Student: One lysine on the target sits against two aspartates and a tryptophan of this antibody Fv. The target is a helix-hairpin-helix domain-containing protein from Gammaproteobacteria: MKNLLKSLTLAISVLMASFSWASANEVNINTADAVTIAEVLTGVGEAKAKAIIAYRDEHGDFTSIEQLLEVKGIGEGTLNKNEGKIVVK

The starting design is: VH: EVQLLESGGGLVQPGGSLRLSCAASGFTVEDLEMNWVRQAPGKGLEWVSSIDWDDGKIYYADSVKGRFTISRDNSKNTLYLQMNSLRAEDTAVYYCAGLRDDINEHVWGQGTTVTVSS VL: DIQMTQSPSSLSASVGDRVTITCRSSQRNWYFLNWYQQKPGKAPKLLIFVTSYLQSGVPSRFRGSGSETDFTLTISGLQPEDSATYYCQQQRVGIWTFGGGTKVEIK

Computed backbone of the complex, before any changes:
Amino acid sequence: MKNLLKSLTLAISVLMASFSWASANEVNINTADAVTIAEVLTGVGEAKAKAIIAYRDEHGDFTSIEQLLEVKGIGEGTLNKNEGKIVVK
Amino acid sequence: EVQLLESGGGLVQPGGSLRLSCAASGFTVEDLEMNWVRQAPGKGLEWVSSIDWDDGKIYYADSVKGRFTISRDNSKNTLYLQMNSLRAEDTAVYYCAGLRDDINEHVWGQGTTVTVSS
Amino acid sequence: DIQMTQSPSSLSASVGDRVTITCRSSQRNWYFLNWYQQKPGKAPKLLIFVTSYLQSGVPSRFRGSGSETDFTLTISGLQPEDSATYYCQQQRVGIWTFGGGTKVEIK
């Protein structure tokens, strides 16, 4: 009983850690904070992440990935580096 | 205002080596994604290699891996392409191209010609 | 390995015509595709970036569209100076891929 419970707990923890790792490879640009954006997006430091937040606070939610081009300092190359990392919901 | 000027092209025998230079003005090369693109006579454009502005990551086309080396010298504001073990199919005009990501500005040099023939 | 299939390989058209060039990716593609114009003896010039954004200084008769695997460049009201070869291009993980080119000639 106790050994089975420990094995089940360990298996669940490993599965959840795998889930967390997969989730950490994406960011929802409309809900994430600047720290999360800067950690997930390559080439986007704290200053650029705050610019993203400021843009959506002023103009409303992003409706497409390409709309990030409207944020100062974010260009085509930065978006290409982050293929598959950006969720727009 | 930003200009790129390639040099170092010429005639070389198969198996030989050549180093291309791309001098930048109006910008520092470390602020640009720098690329080498080549075009064989009468053919289309072929990407060769790139070096990223942000973290300096380097990428090569499969056709040149192990033979070509991209580098930059920030003190001379110059991009290089060291080409070793040259083959006839490396004959092309070689362009240096830069992308300033923060403003989506593309700049191209005029090209330098490399001819590999015996 | 992404391949970009561009068609037609060449076309001949009159001043004032509307011409369309297509570019197809062999795989699921990143949504951003660029279009370049190259005149004989000159370096390529960027016309369109990120599928449909017009580069500064490029005439509005050039238009890009498409998504996923299928992209188009349209020239409305063809001009003599548009005689050139056109290339589609995309970048994925720092790697550039060009289409085979489309040579546009004026009759």

Tutor: That lysine is K81, numbering each chain sequentially rather than by an antibody scheme. All structures and outcomes here are a model's predictions, plausible but unmeasured.

Student: Heavy-chain W53 packs on target G77 and K81, light-chain W30 on E83. Predicted gain, loss or no change from heavy-chain W53->Y/light-chain W30->N?

Tutor: Loss. The variant cannot be placed reliably. Smaller side chains may cover too little surface, though either mutation could be responsible.

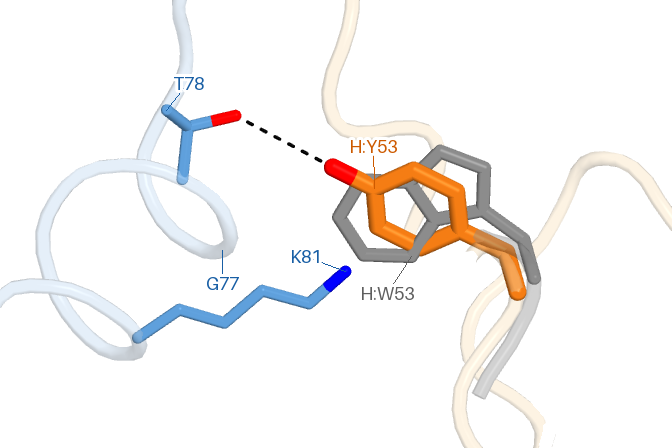
Heavy-chain W53->Y near target G77 and K81, with the old side chain gray, the new orange and the target blue. These views use one predicted model apiece and draw its polar contacts as dashes; the discussion ignores those that don't recur across predictions.

Student: Heavy-chain D52 salt-bridges target K81; light-chain F32 rests on E66 and L79. Does heavy-chain D52->N/light-chain F32->L disrupt the modelled association?

Tutor: Yes, it does, leaving no dependable pose. Removing a charge beside K81 is one plausible cause.

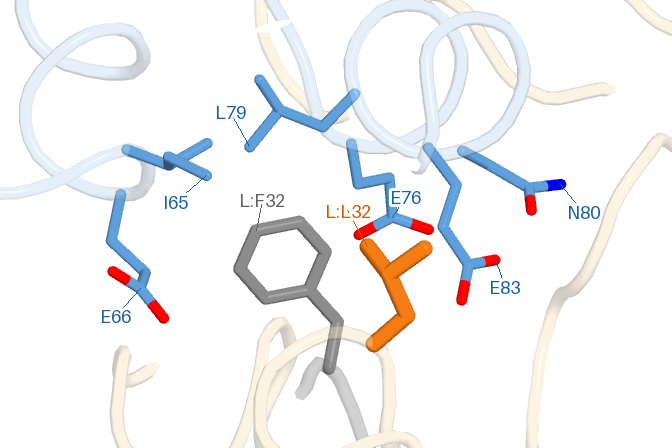
Light-chain F32->L near target E66, L79 and N80.

Student: Heavy-chain D102 lies against target G73, and light-chain Y53 against E66 and L69. Quick check on heavy-chain D102->T/light-chain F32->L/Y53->H: predicted gain, loss or wash?

Tutor: Loss, again with uncertain placement. Shrinking two aromatics may weaken the packing around target E66.

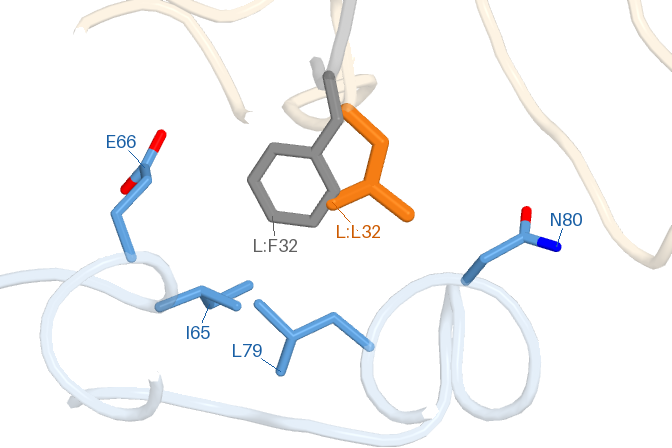
Light-chain F32->L near target I65, E66 and L79.

Student: Heavy-chain D52 and D54 both pair with target K81; light-chain framework F49 grazes E76. Is heavy-chain D52->N/D54->E/light-chain F49->E predicted to be affinity-enhancing, affinity-reducing or neutral?

Tutor: Affinity-reducing. No trustworthy pose emerges, but the variant gives up a charge near K81 and adds an acid that target E76 could repel.

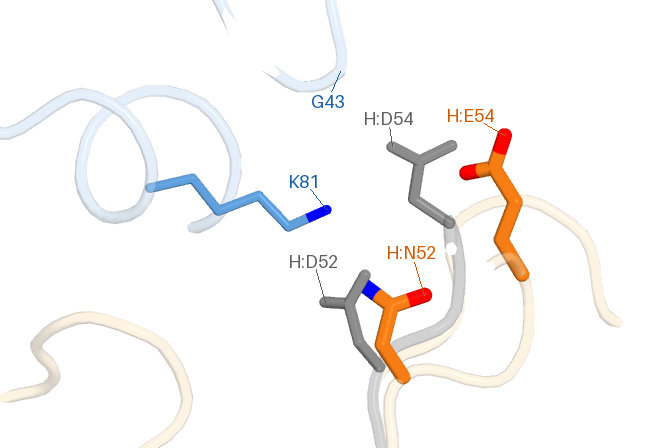
Heavy-chain D52->N/D54->E near target G43 and K81, overlaid on the earlier pose.

Student: Light-chain Y31 has no stable target contact. Does Y31->I improve predicted binding, or is it a liability?

Tutor: Neither. Isoleucine packs on target E66, apparently to little effect, so the starting design remains the current lead.

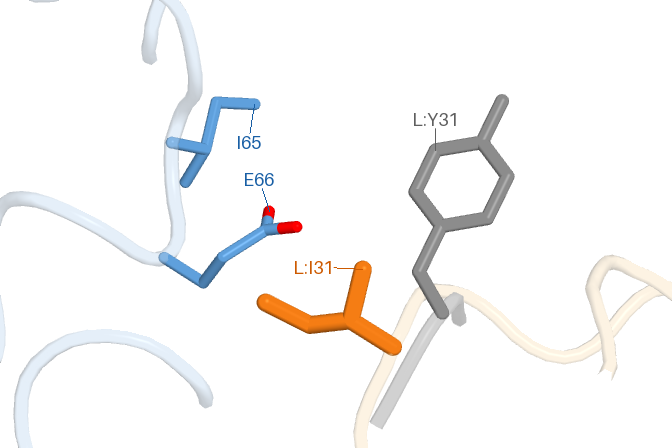
Light-chain Y31->I near target I65 and E66.

Student: Heavy-chain D101 hydrogen-bonds the target backbone from G75 to T78. Heavy-chain N104 touches G75 and bonds E76's backbone, while H106 brushes E76. Can heavy-chain D101->S/N104->R/H106->D out-bind the current lead in the model?

Tutor: No, it falls short and has no reliable pose. Aspartate suits the exposed backbone amides where a helix begins, and serine probably cannot replace it, though the other mutations may contribute.

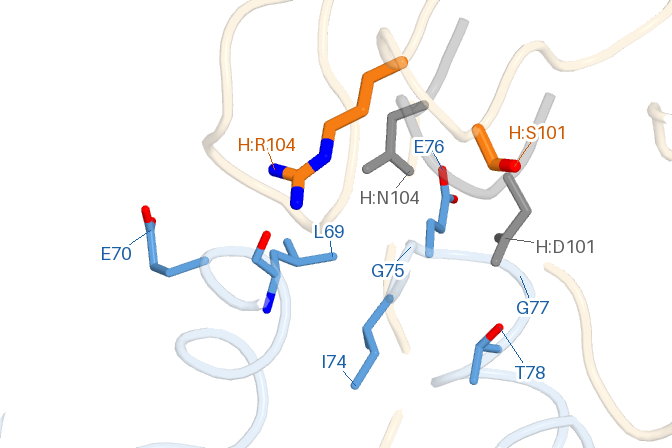
Heavy-chain D101->S/N104->R near target G75 through T78, overlaid on the earlier pose.

Student: Heavy-chain N104 has those G75 and E76 contacts; light-chain W96 has no lasting ones. Predicted gain, loss or no change from heavy-chain N104->H/light-chain W96->R?

Tutor: Gain, and this becomes the current lead. The histidine only skims target L69, I74 and G75, and the arginine holds no stable contact, so neither explains it directly. Elsewhere, heavy-chain D55 gains a salt bridge to K81 and light-chain Q91 a hydrogen bond to N80.

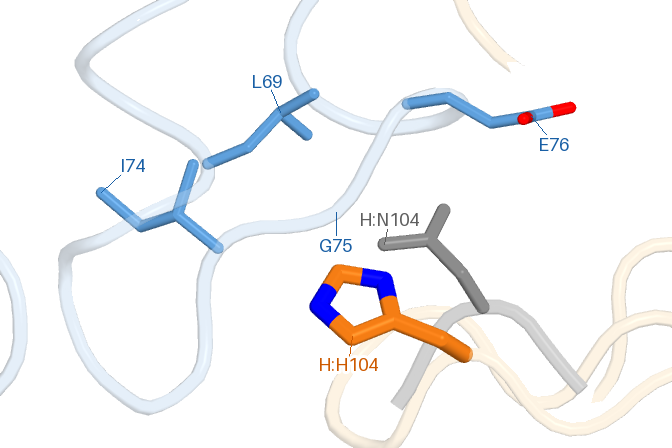
Heavy-chain N104->H near target L69, I74 and G75.

Student: Light-chain F32 now packs on target L79. Does F32->V disrupt the modelled association?

Tutor: No, it promotes it, and we keep it. Valine packs on target E76 and N80, while heavy-chain H106 gains a hydrogen bond to E76. A compact side chain may let the helix settle closer.

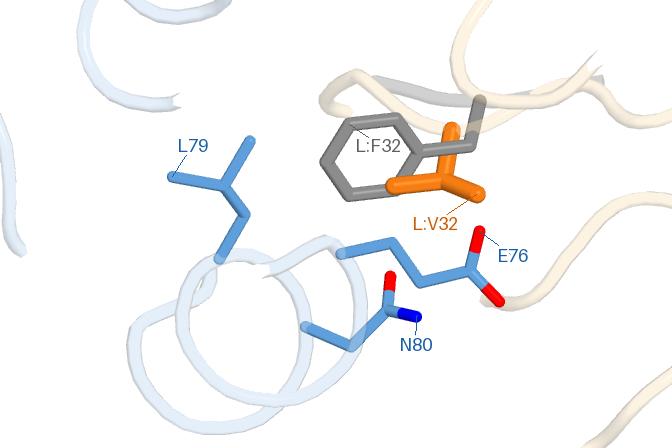
Light-chain F32->V near target E76, L79 and N80.

Student: Heavy-chain D54 salt-bridges target K81, and D102 touches G73. Heavy-chain D54->L/D102->E: predicted gain, loss or wash?

Tutor: Gain, and both carry forward. Leucine packs on target T42, G43 and K81, while the longer glutamate reaches K48 for a salt bridge. With heavy-chain D55 also pairing with K81, position 54 can perhaps trade charge for packing.

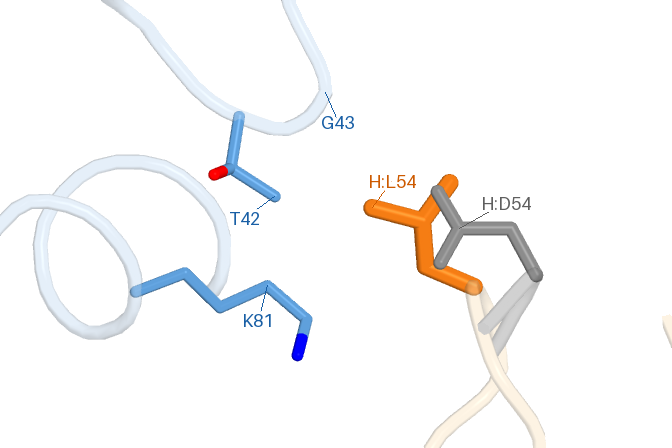
Heavy-chain D54->L near target T42, G43 and K81.

Student: Given that packing by heavy-chain L54 and salt bridge from D55, how does the model classify L54->N/D55->W: affinity-enhancing, affinity-reducing or neutral?

Tutor: Affinity-reducing. Neither replacement keeps steady contact, and light-chain W30 and Y53 lose packing on target E83 and E66. The K81 patch probably needs the nonpolar cover, the charge, or both.

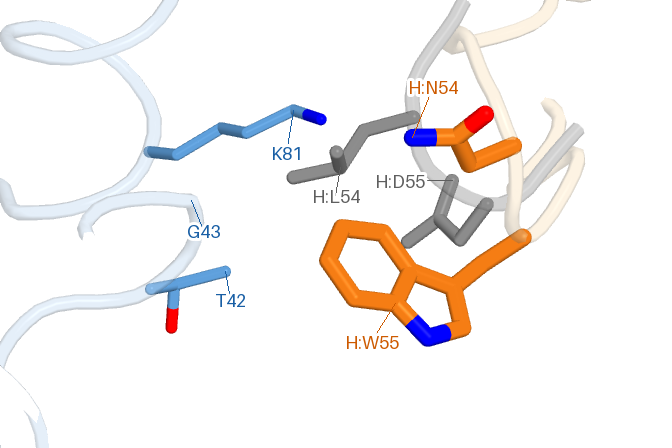
Heavy-chain L54->N/D55->W near target T42, G43 and K81.

Student: Heavy-chain E102 contacts target K48 and G73; light-chain W30 packs on E83 and G84, and Q91 on N80. Is heavy-chain E102->D/light-chain W30->G/Q91->K a predicted improvement or a liability?

Tutor: An improvement, giving a new current lead. Aspartate gives up K48 and glycine hardly reaches E83, but lysine salt-bridges target E76. Light-chain Y31 now packs on I86 and bonds its backbone, perhaps because glycine frees the loop. No single mutation can be credited.

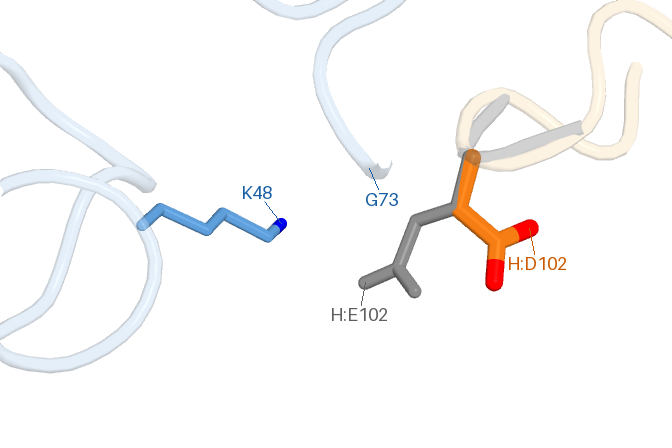
Heavy-chain E102->D near target K48 and G73.

Student: Heavy-chain D102 touches target G73, and light-chain V32 touches E76 and N80. Light-chain Y53 packs on L69 and E70, hydrogen-bonding E70 and E66's backbone. Can heavy-chain D102->A/light-chain V32->T/Y53->R out-bind the current lead in the model?

Tutor: No, it falls far short, with no credible pose. Arginine might seem suited to those glutamates, but may lack the ring's fit against L69. The other mutations cloud that inference.

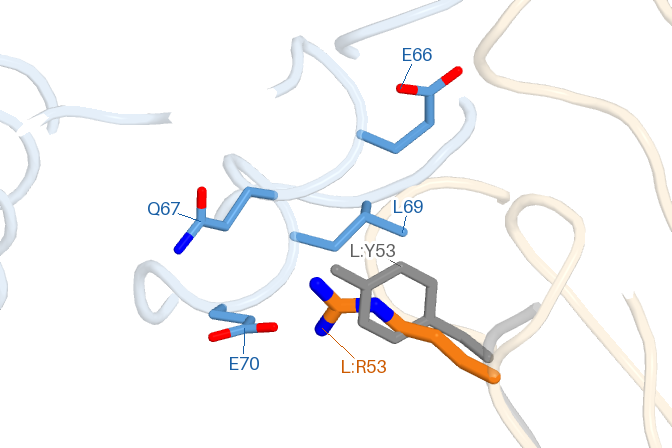
Light-chain Y53->R near target E66, L69 and E70, overlaid on the earlier pose.

Student: Light-chain Y31 packs on target I65, L79, N82, E83 and I86, and bonds the G84 and I86 backbone; V32 lies against E76 and N80. Predicted gain, loss or no change from light-chain Y31->F/V32->F?

Tutor: A large loss. F31 touches only target I65 and E66, F32 shifts to L79, N80 and E83, and light-chain R92, V93 and R96 lose hydrogen bonds. The missing hydroxyl and added bulk may both unseat the loop.

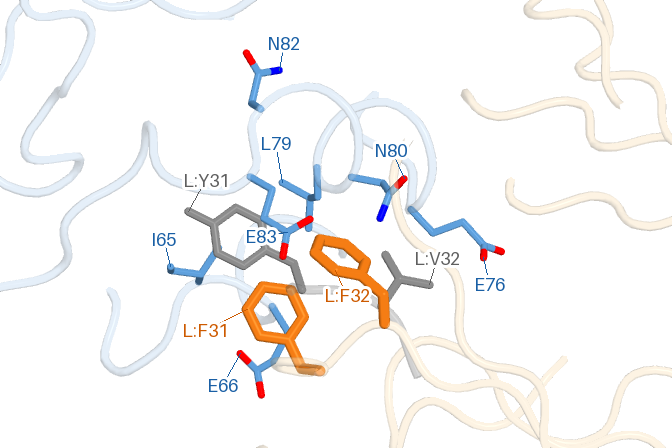
Light-chain Y31->F/V32->F near target I65, L79, N80 and E83.

Student: Heavy-chain D55 pairs with target K81; light-chain Y53 holds E66, L69 and E70. Does heavy-chain D55->I/light-chain Y53->T disrupt the modelled association?

Tutor: Yes, severely, and the placement becomes uncertain. Isoleucine cannot form a salt bridge, and threonine is probably too short to replace tyrosine.

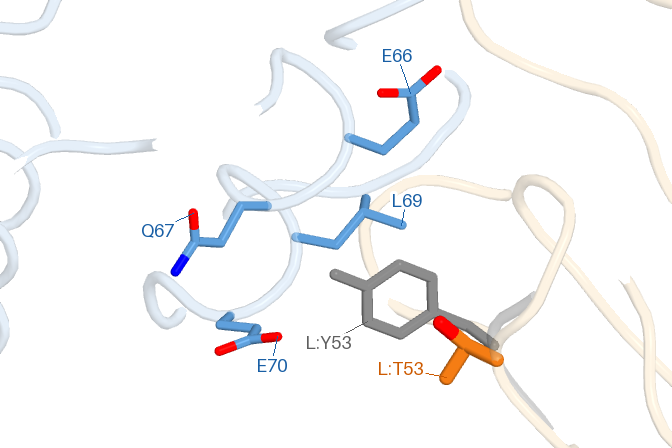
Light-chain Y53->T near target E66, L69 and E70, overlaid on the earlier pose.

Student: Light-chain Y31 nestles between target I65 and I86, and K91 pairs with E76. Light-chain Y31->I/K91->G: predicted gain, loss or wash?

Tutor: Loss. Isoleucine keeps only target I65 and glycine grazes N80, although light-chain R96 takes over the E76 salt bridge. Y31->I was neutral earlier, but the tyrosine now has contacts to lose.

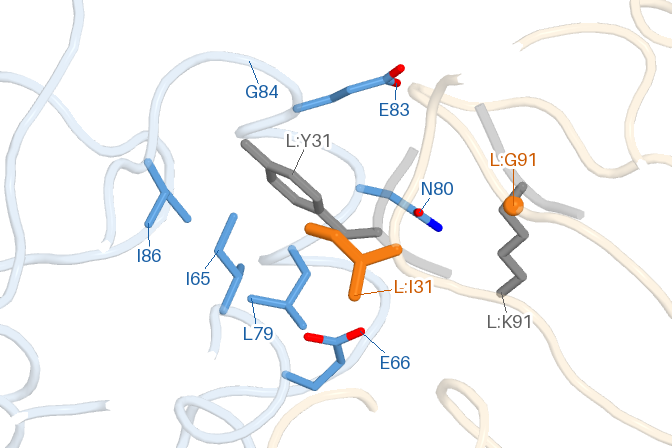
Light-chain Y31->I/K91->G near target I65, N80 and I86.

Student: Which design comes out best?

Tutor: The one carrying heavy-chain D54->L/N104->H and light-chain W30->G/F32->V/Q91->K/W96->R, predicted to bind far better than the start: VH: EVQLLESGGGLVQPGGSLRLSCAASGFTVEDLEMNWVRQAPGKGLEWVSSIDWLDGKIYYADSVKGRFTISRDNSKNTLYLQMNSLRAEDTAVYYCAGLRDDIHEHVWGQGTTVTVSS VL: DIQMTQSPSSLSASVGDRVTITCRSSQRNGYVLNWYQQKPGKAPKLLIFVTSYLQSGVPSRFRGSGSETDFTLTISGLQPEDSATYYCQQKRVGIRTFGGGTKVEIK

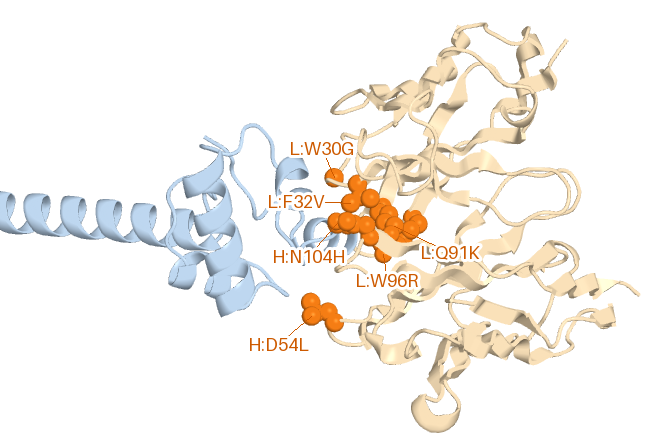
The final complex, target pale blue and binder pale orange, with changed side chains as orange spheres.

Student: What does this target want from a binder?

Tutor: The predictions favor heavy-chain aspartates at 52 and 55 for target K81, with W53 and L54 packing alongside, and D101 bonding the G75 to T78 backbone. On the light chain, they favor tyrosines at 31 and 53 for combined packing and hydrogen bonding, a compact valine at 32, and positive K91 and R92 facing target E76 and E83. They argue against bulk at light-chain 32, extra acids near E76, and replacing those tyrosines or aspartates, though most of that evidence comes from combined mutations.